Client: How can an antibody suit a site that mixes aromatic side chains and prolines, which favor nonpolar partners, with acidic groups that are costly to bury unpaired? The target is a DUF4440 domain-containing protein from Alphaproteobacteria.

Target sequence: MAFEHHWKTERSFWLDGPEVCESHLAEAACMVFPAPVGILTGTAINESLAEAPRWSEVEFDEESETVSQDTVVLAYRATGQSGDDDPYTAYCSTTYVREGDAWKLLSHQQTPV

Starting antibody Fv: VH: EVQLVQSGAEVKKPGESLKISCKGSGYTSILYRLGWVRQMPGKGLEWMGDINPDNSAKYYSEKFKVQVTISADKSISTAYLQWSSLKASDTAMYYCARFPVVRGYTIDYWGQGTLVTVSS VL: DIVMTQTPLSLSVTPGQPASISCRSSQSVRPSFFGNNRHWYLQKPGQSPQLLIYEVSKRFEGVPDRFSGSGSGTDFTLKISRVEAEDVGVYYCMQTYEVVPTFGQGTKVEIK

Backbone model:
Amino acid sequence: MAFEHHWKTERSFWLDGPEVCESHLAEAACMVFPAPVGILTGTAINESLAEAPRWSEVEFDEESETVSQDTVVLAYRATGQSGDDDPYTAYCSTTYVREGDAWKLLSHQQTPV
Amino acid sequence: EVQLVQSGAEVKKPGESLKISCKGSGYTSILYRLGWVRQMPGKGLEWMGDINPDNSAKYYSEKFKVQVTISADKSISTAYLQWSSLKASDTAMYYCARFPVVRGYTIDYWGQGTLVTVSS
Amino acid sequence: DIVMTQTPLSLSVTPGQPASISCRSSQSVRPSFFGNNRHWYLQKPGQSPQLLIYEVSKRFEGVPDRFSGSGSGTDFTLKISRVEAEDVGVYYCMQTYEVVPTFGQGTKVEIK
């Protein structure tokens, strides 16, 4: 399916931590989280993902794709697991834009359940 | 070494204004907030609010948001707690607290406390 | 606001014996993307509070391994495997889930 690559990149942002930012993050990207974290831009994105817990698994459901020209929006509900902790569940959206031959994350937002 | 150094103890009368301070050092501030925790004599801990000194984003406890003003001076890594008109019920210990923004909003370092005594 | 209820409120322990303090939240305090939102502090007599356990089970730097934490859902627990004289003070649980941070009422630990 045409969107398998985007979903693989999305899972990588959850599972692989900050390394994915070097190849998949747009220069002007932002991420939006609930208070007190709020809006992350620039190097704060990479630095913050490096300090986040490492997710051992993540499950996506309620997936949706919206495409317009050079823009793909993924919407989904994620459930993340980290060791024996309670799971974290959030509705998420992520916007990918085409930059040359690559797709880069421009925007990401989470709404915890 | 992370340090939070607070201004000294205050003895005030009801109706007077007061501004106390907390200076943070030994860390880079972009991922941290500074805030205030009240402890009334013989009582537990109450979060009052906090501020990001770099962008002045603030959060207040609903209980305290009309009673105090929290502010910061980015150039000297200092946060402030301010009353325009003190009451006797403001007598308490006030702790400065550092909150790592991206690590669950916990308090990892505390100041030494500023005792505020308000009596006629 | 989320109410944090500690039990017991006071605990008198023979040195070398274990101690356990429970904290229950009035609603579920779940992890956020950047970490778990349940923590433990110790305030020794005449001192500022200090962080002991963060994110349910992680010991802060310099905290002895006789301190441990666990919990899920609305309940979480601090355990001291062998209480020492230096462990005397008031223990507070705290939650920081997306709403206003709140503390438990405290548990006073004494040596008998």

Consultant: The structures and binding effects here are computed estimates that only experiments could confirm. HC and LC mean the antibody's heavy and light chains, and numbering is sequential along each chain. Each candidate is made from, and compared with, the baseline, the best design so far.

Client: What does HC V101L do in CDR-H3?

Consultant: It ranks better and becomes the baseline. Valine only grazes target Val37, while leucine also brushes target Pro36. Its longer reach may suit this nonpolar loop, though the contacts remain light.

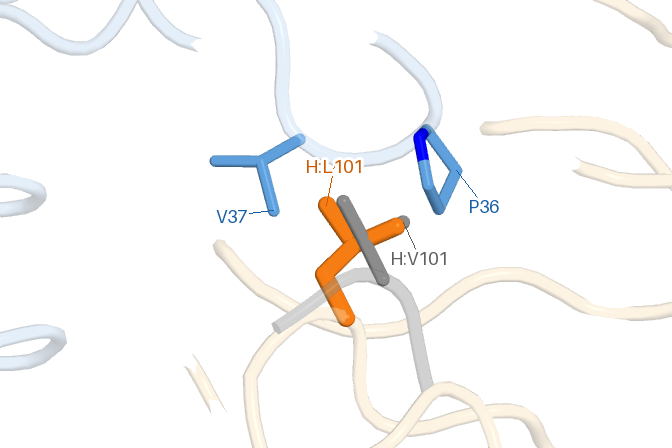
HC V101L beside target Pro36 and Val37, with the old side chain gray, the new one orange and target residues blue. Dashes in these pictures mark polar contacts in a single prediction; the description keeps to bonds found in a majority of the models.

Client: What about HC L31Y and Y105V with LC R30Y and P31S?

Consultant: That candidate ranks far worse. In the baseline, HC Leu31 rests on target Ala44 and Glu47, HC Tyr105 on target Pro36, and LC Pro31 on target Asp86, while LC Arg30 hydrogen-bonds to the target's Val113 backbone. The candidate has no reliable predicted placement, and no single substitution can be blamed.

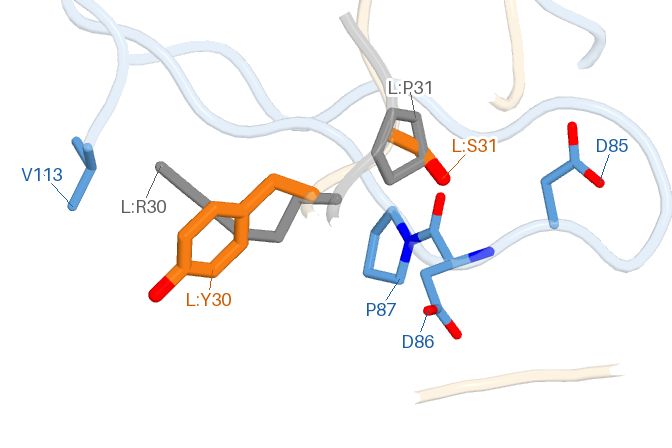
LC R30Y and P31S, overlaid on the earlier design's pose, near target Asp85, Asp86, Pro87 and Val113.

Client: And HC R103Y, in CDR-H3?

Consultant: It ranks worse, so arginine stays. A salt bridge to target Glu51 becomes a hydrogen bond. Losing the charge pairing probably costs more than is recovered by an added contact between HC Tyr59 and target Ala35.

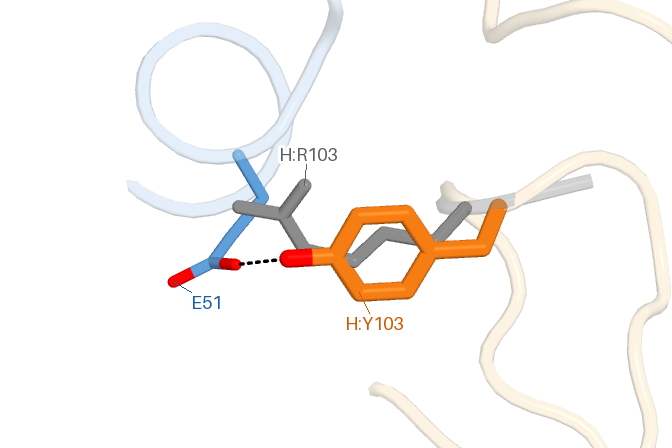
HC R103Y beside target Glu51.

Client: How does LC V99W fare in CDR-L3?

Consultant: Tryptophan ranks worse. Valine skims target Ala35 and Pro36, whereas tryptophan lies against both, and HC Tyr59 gains contact with that alanine. The added packing doesn't explain the result; perhaps the ring is awkward to accommodate.

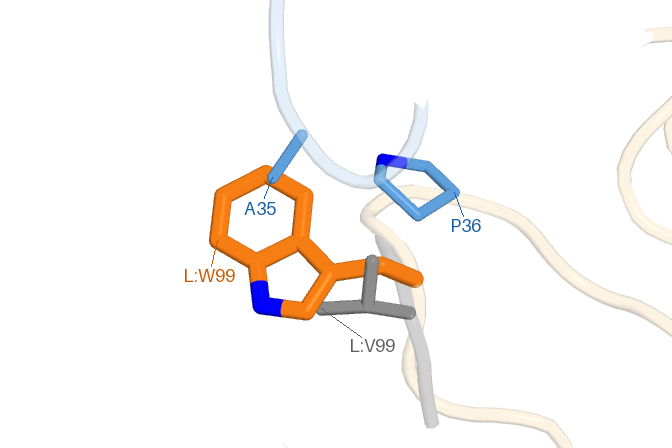
LC V99W beside target Ala35 and Pro36.

Client: Suppose HC L31R and L101F come with LC F34Y and E55G?

Consultant: Together they rank far worse, and the complex cannot be modelled with confidence. In the baseline, LC Phe34 nestles among target Phe33, Val37, Leu40, Ser48 and Ala52, where an added hydroxyl might be hard to bury. But HC Leu31's packing, HC Leu101's light contacts and LC Glu55's brush with target Pro53 are also at stake, so the cause stays open.

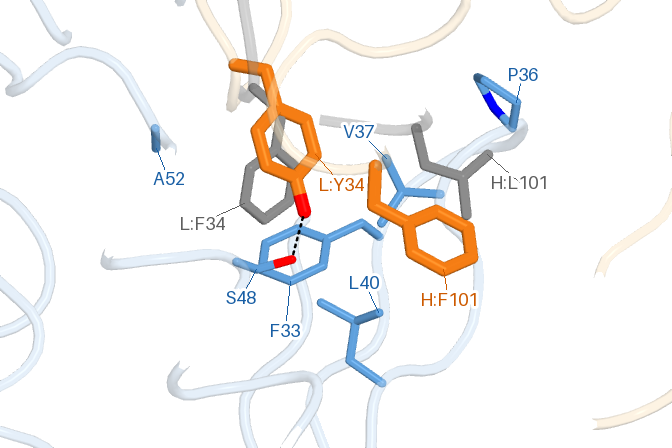
LC F34Y and HC L101F with target Phe33, Pro36, Val37, Leu40, Ser48 and Ala52.

Client: What happens with LC V99M?

Consultant: This also ranks worse. Methionine sits more closely against target Ala35 and Pro36 than valine does, while HC Tyr59 loses contact with that proline. Both larger replacements fall behind, suggesting that the position prefers a compact side chain.

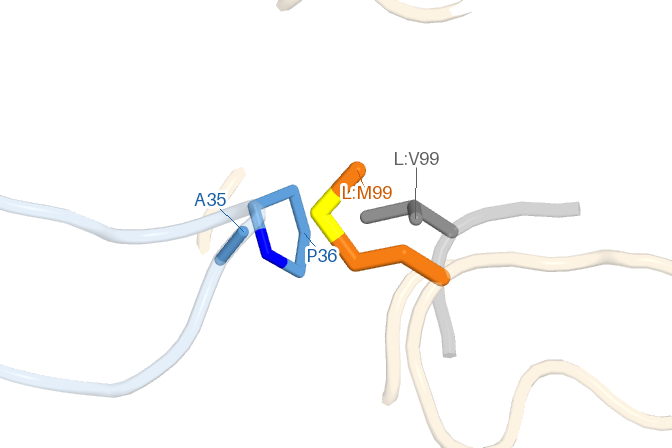
LC V99M beside target Ala35 and Pro36.

Client: And LC K58F, in CDR-L2?

Consultant: The candidate ranks worse. Lysine lightly touches target Pro53, while phenylalanine finds no lasting partner, although HC Arg33 gains contact with target Pro36. An exposed nonpolar ring may be a poor trade for a well-solvated charge.

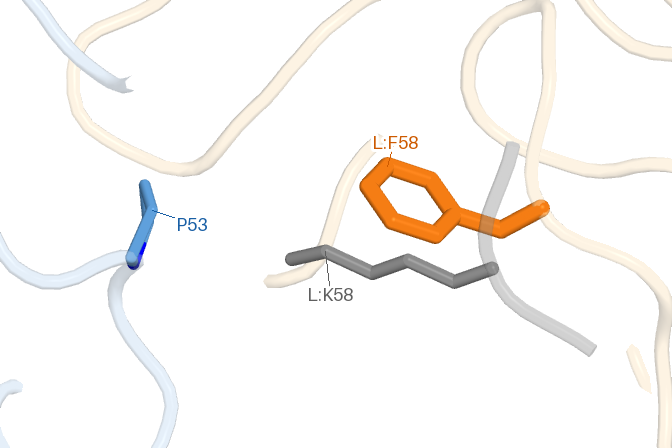
LC K58F near target Pro53.

Client: What comes of HC R33Y, in CDR-H1?

Consultant: It ranks about level, and the baseline keeps arginine. That arginine has no persistent target contact here, whereas tyrosine hydrogen-bonds to the target's Pro36 backbone, and HC Tyr59 meets target Ala35. The new bond may merely repay the cost of displacing water.

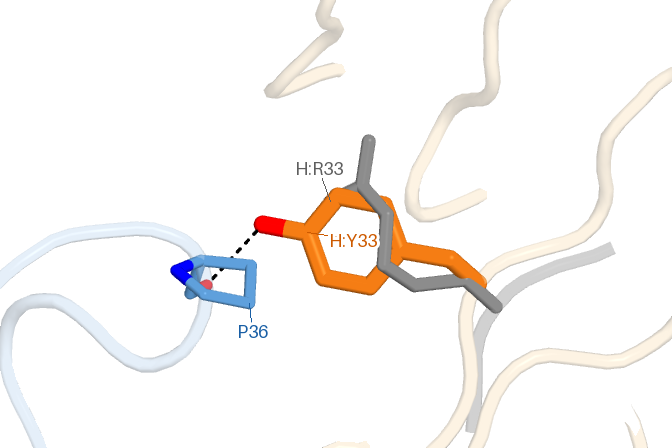
HC R33Y beside target Pro36.

Client: How about LC F33L, in CDR-L1?

Consultant: Leucine ranks far worse. The phenylalanine fills a largely aromatic pocket formed by target Trp14, Phe33, Leu49, Trp55, Tyr88 and Gln110. Of these, leucine reaches only Phe33 and Tyr88, and neighboring LC Phe34 loses target Ser48. The pocket appears to need the ring's size and flat shape as well as its nonpolar character.

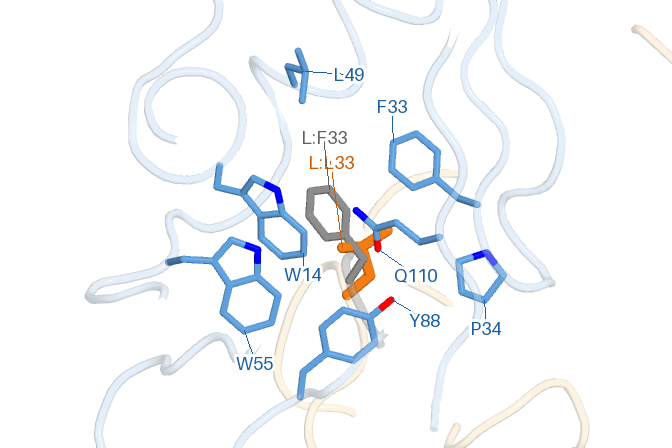
LC F33L among target Trp14, Phe33, Leu49, Trp55, Tyr88 and Gln110.

Client: And next door, LC S32Q?

Consultant: That ranks worse. Serine grazes target Trp55 and Tyr88, and glutamine adds a light touch on target Ala35. Other contacts appear too, including a salt bridge from LC Arg38 to target Asp86, so the contacts don't account for the decline.

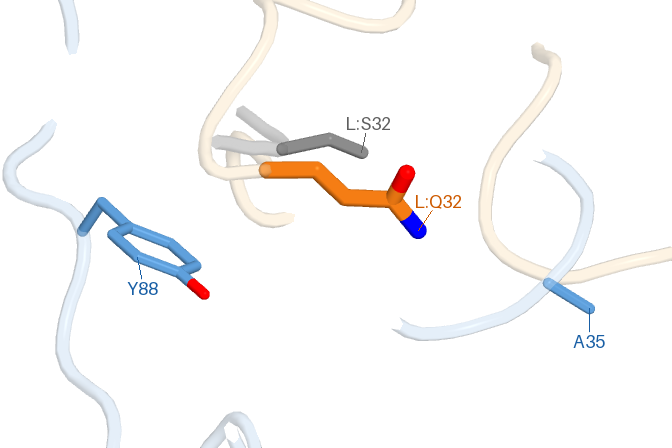
LC S32Q near target Ala35 and Tyr88.

Client: What about HC L31V and Y105R with LC E98G?

Consultant: This combination ranks better and is carried forward. HC Val31 keeps leucine's contact with target Glu47 but not Ala44, and HC Arg105 lies against target Pro36 as tyrosine did. LC Gly98 brushes target Ala35 and Pro36, where glutamate had no stable contact, and HC Ser29 gains a hydrogen bond to target Glu47. The smaller side chains may let the loops settle, but no substitution is isolated.

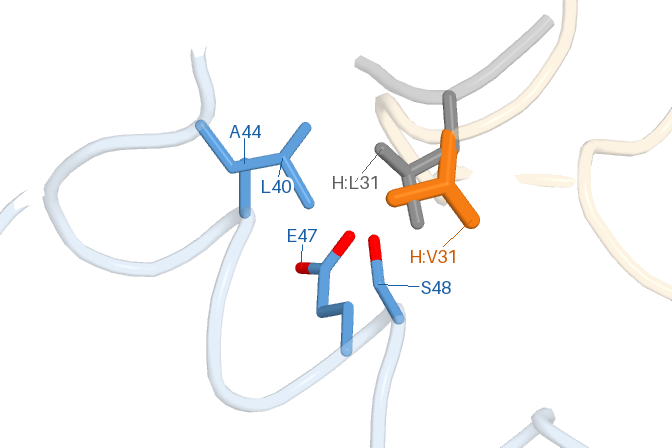
HC L31V with target Leu40, Ala44, Glu47 and Ser48.

Client: Where does HC P100N, in CDR-H3, land?

Consultant: It ranks better and joins the baseline. Neither residue steadily touches the target, but the neighbors gain packing: HC Leu101 with target Pro36, HC Val102 with target Ala52, and HC Arg103 with target Pro53. LC Val99 loses target Ala35. Removing proline's backbone constraint plausibly lets CDR-H3 fit more closely.

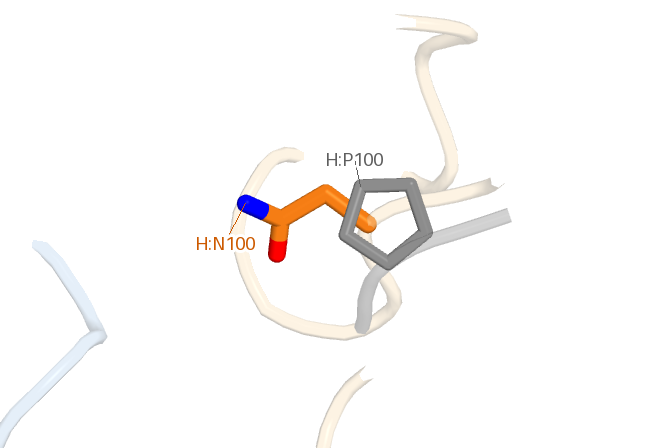
HC P100N, with no target residue close enough to be drawn.

Client: What of HC I30T with LC R38L, T96S and Y97L?

Consultant: The set ranks better, giving a new baseline. HC Ile30 rested on target Ala44, whereas threonine hydrogen-bonds to target Glu47 through both backbone and side chain. LC Leu38 gives up arginine's salt bridge to target Asp86, and LC positions 96 and 97 have no lasting target contact before or after. The new bonds may outweigh the lost bridge, though the credit belongs to the group.

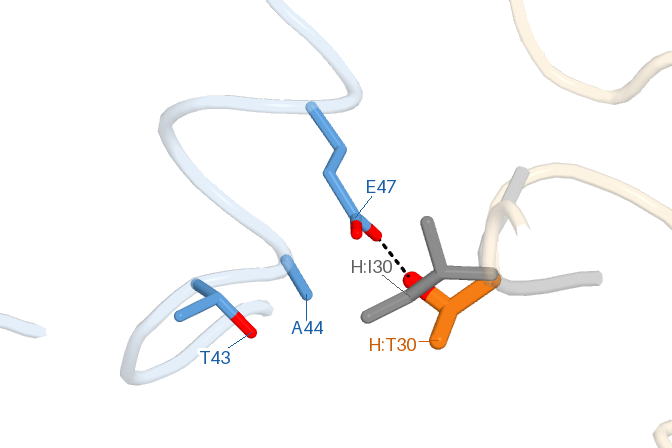
HC I30T near target Thr43, Ala44 and Glu47.

Client: And HC T30R with LC S32Y and F34W?

Consultant: Those rank far worse, with no dependable pose. They replace the threonine bonded to target Glu47, the serine beside target Trp55 and Tyr88, and the well-packed LC Phe34. Every replacement is larger, so crowding is plausible, but their effects cannot be separated.

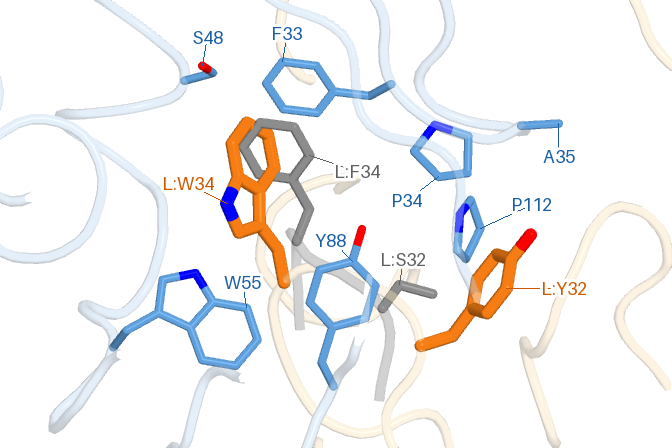
LC F34W and S32Y with target Phe33, Ala35, Ser48, Trp55 and Tyr88.

Client: How does HC Y32P do in CDR-H1?

Consultant: Proline ranks worse. Tyrosine's hydrogen bond to target Glu51 disappears, proline makes no steady contact, and HC Val31 loses target Glu47 and Ser48, perhaps because the loop changes shape. HC Asn100 picks up a bond to target Glu51 and HC Leu101 meets target Val37, apparently without making up the loss.

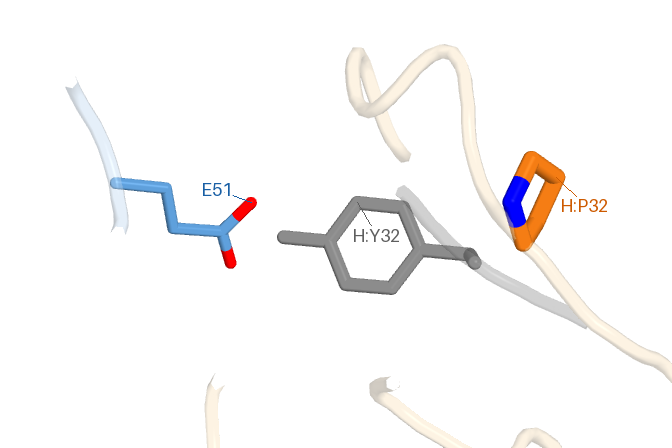
HC Y32P near target Glu51.

Client: What if HC V31L, L101V and R105Y and LC L97Y restore those starting residues?

Consultant: The reversion ranks worse. Direct contacts change little: HC position 31 still meets target Glu47, Ser48 and Glu51, HC positions 101 and 105 keep target Pro36, HC Val101 adds target Val37, and LC position 97 stays unengaged. However, HC Thr30 loses its backbone bond to target Glu47, and HC Val102 loses target Ala52. The baseline residues may collectively help position their neighbors.

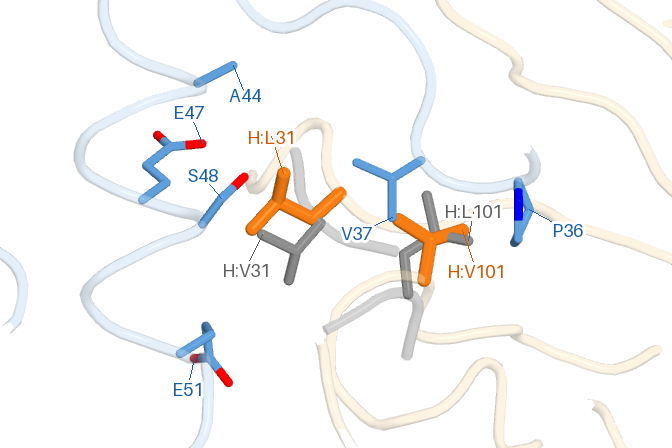
HC V31L and L101V with target Pro36, Val37, Ala44, Glu47, Ser48 and Glu51.

Client: And LC R30E, in CDR-L1?

Consultant: It ranks far worse. Arginine only grazes target Val113 and glutamate has no steady partner, a difference too small to explain the drop. A likely reason is repulsion between the new negative charge and the target loop carrying Asp85 and Asp86.

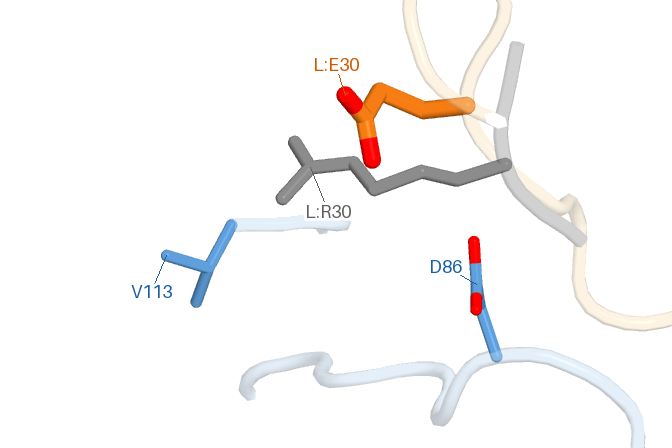
LC R30E near target Asp86 and Val113.

Client: Which design is best overall?

Consultant: The one carrying HC I30T, L31V, P100N, V101L and Y105R with LC R38L, T96S, Y97L and E98G. It ranks far better than the start, and its interface is predicted with confidence.

Final sequence: VH: EVQLVQSGAEVKKPGESLKISCKGSGYTSTVYRLGWVRQMPGKGLEWMGDINPDNSAKYYSEKFKVQVTISADKSISTAYLQWSSLKASDTAMYYCARFNLVRGRTIDYWGQGTLVTVSS VL: DIVMTQTPLSLSVTPGQPASISCRSSQSVRPSFFGNNLHWYLQKPGQSPQLLIYEVSKRFEGVPDRFSGSGSGTDFTLKISRVEAEDVGVYYCMQSLGVVPTFGQGTKVEIK

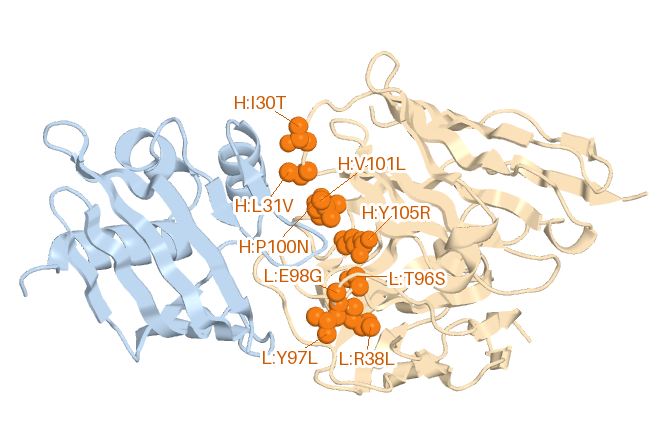
The whole final complex, with the target pale blue, the binder pale orange and side chains that differ from the start as orange spheres.

Client: So what does this target want from a binder?

Consultant: The predictions favor a nonpolar anchor with polar partners for the surrounding acids. LC Phe33 fills the target's aromatic pocket, where leucine is a poor replacement. LC Phe34 covers the adjoining surface, although its alternatives appear only in combinations.

Along the target helix, they favor hydrogen bonds from HC Thr30 to target Glu47 and from HC Ser29 and Tyr32 to target Glu51, with compact HC Val31 and Val102 packed alongside. HC Arg103 ends up bonded to the target's Glu51 backbone and resting on its Pro53. Target Pro36 is covered by HC Tyr59, Leu101 and Arg105, with HC Arg33 bonding to its backbone. At the target's acidic loop, LC Asn36 and the LC Gly73 backbone supply hydrogen bonds, and LC Pro31 adds packing.

The predictions argue against negative charge at LC 30, larger side chains at LC 32 and 99, phenylalanine at LC 58, tyrosine at HC 103, and proline at HC 32 or 100. Extra contact alone does not reliably improve predicted binding.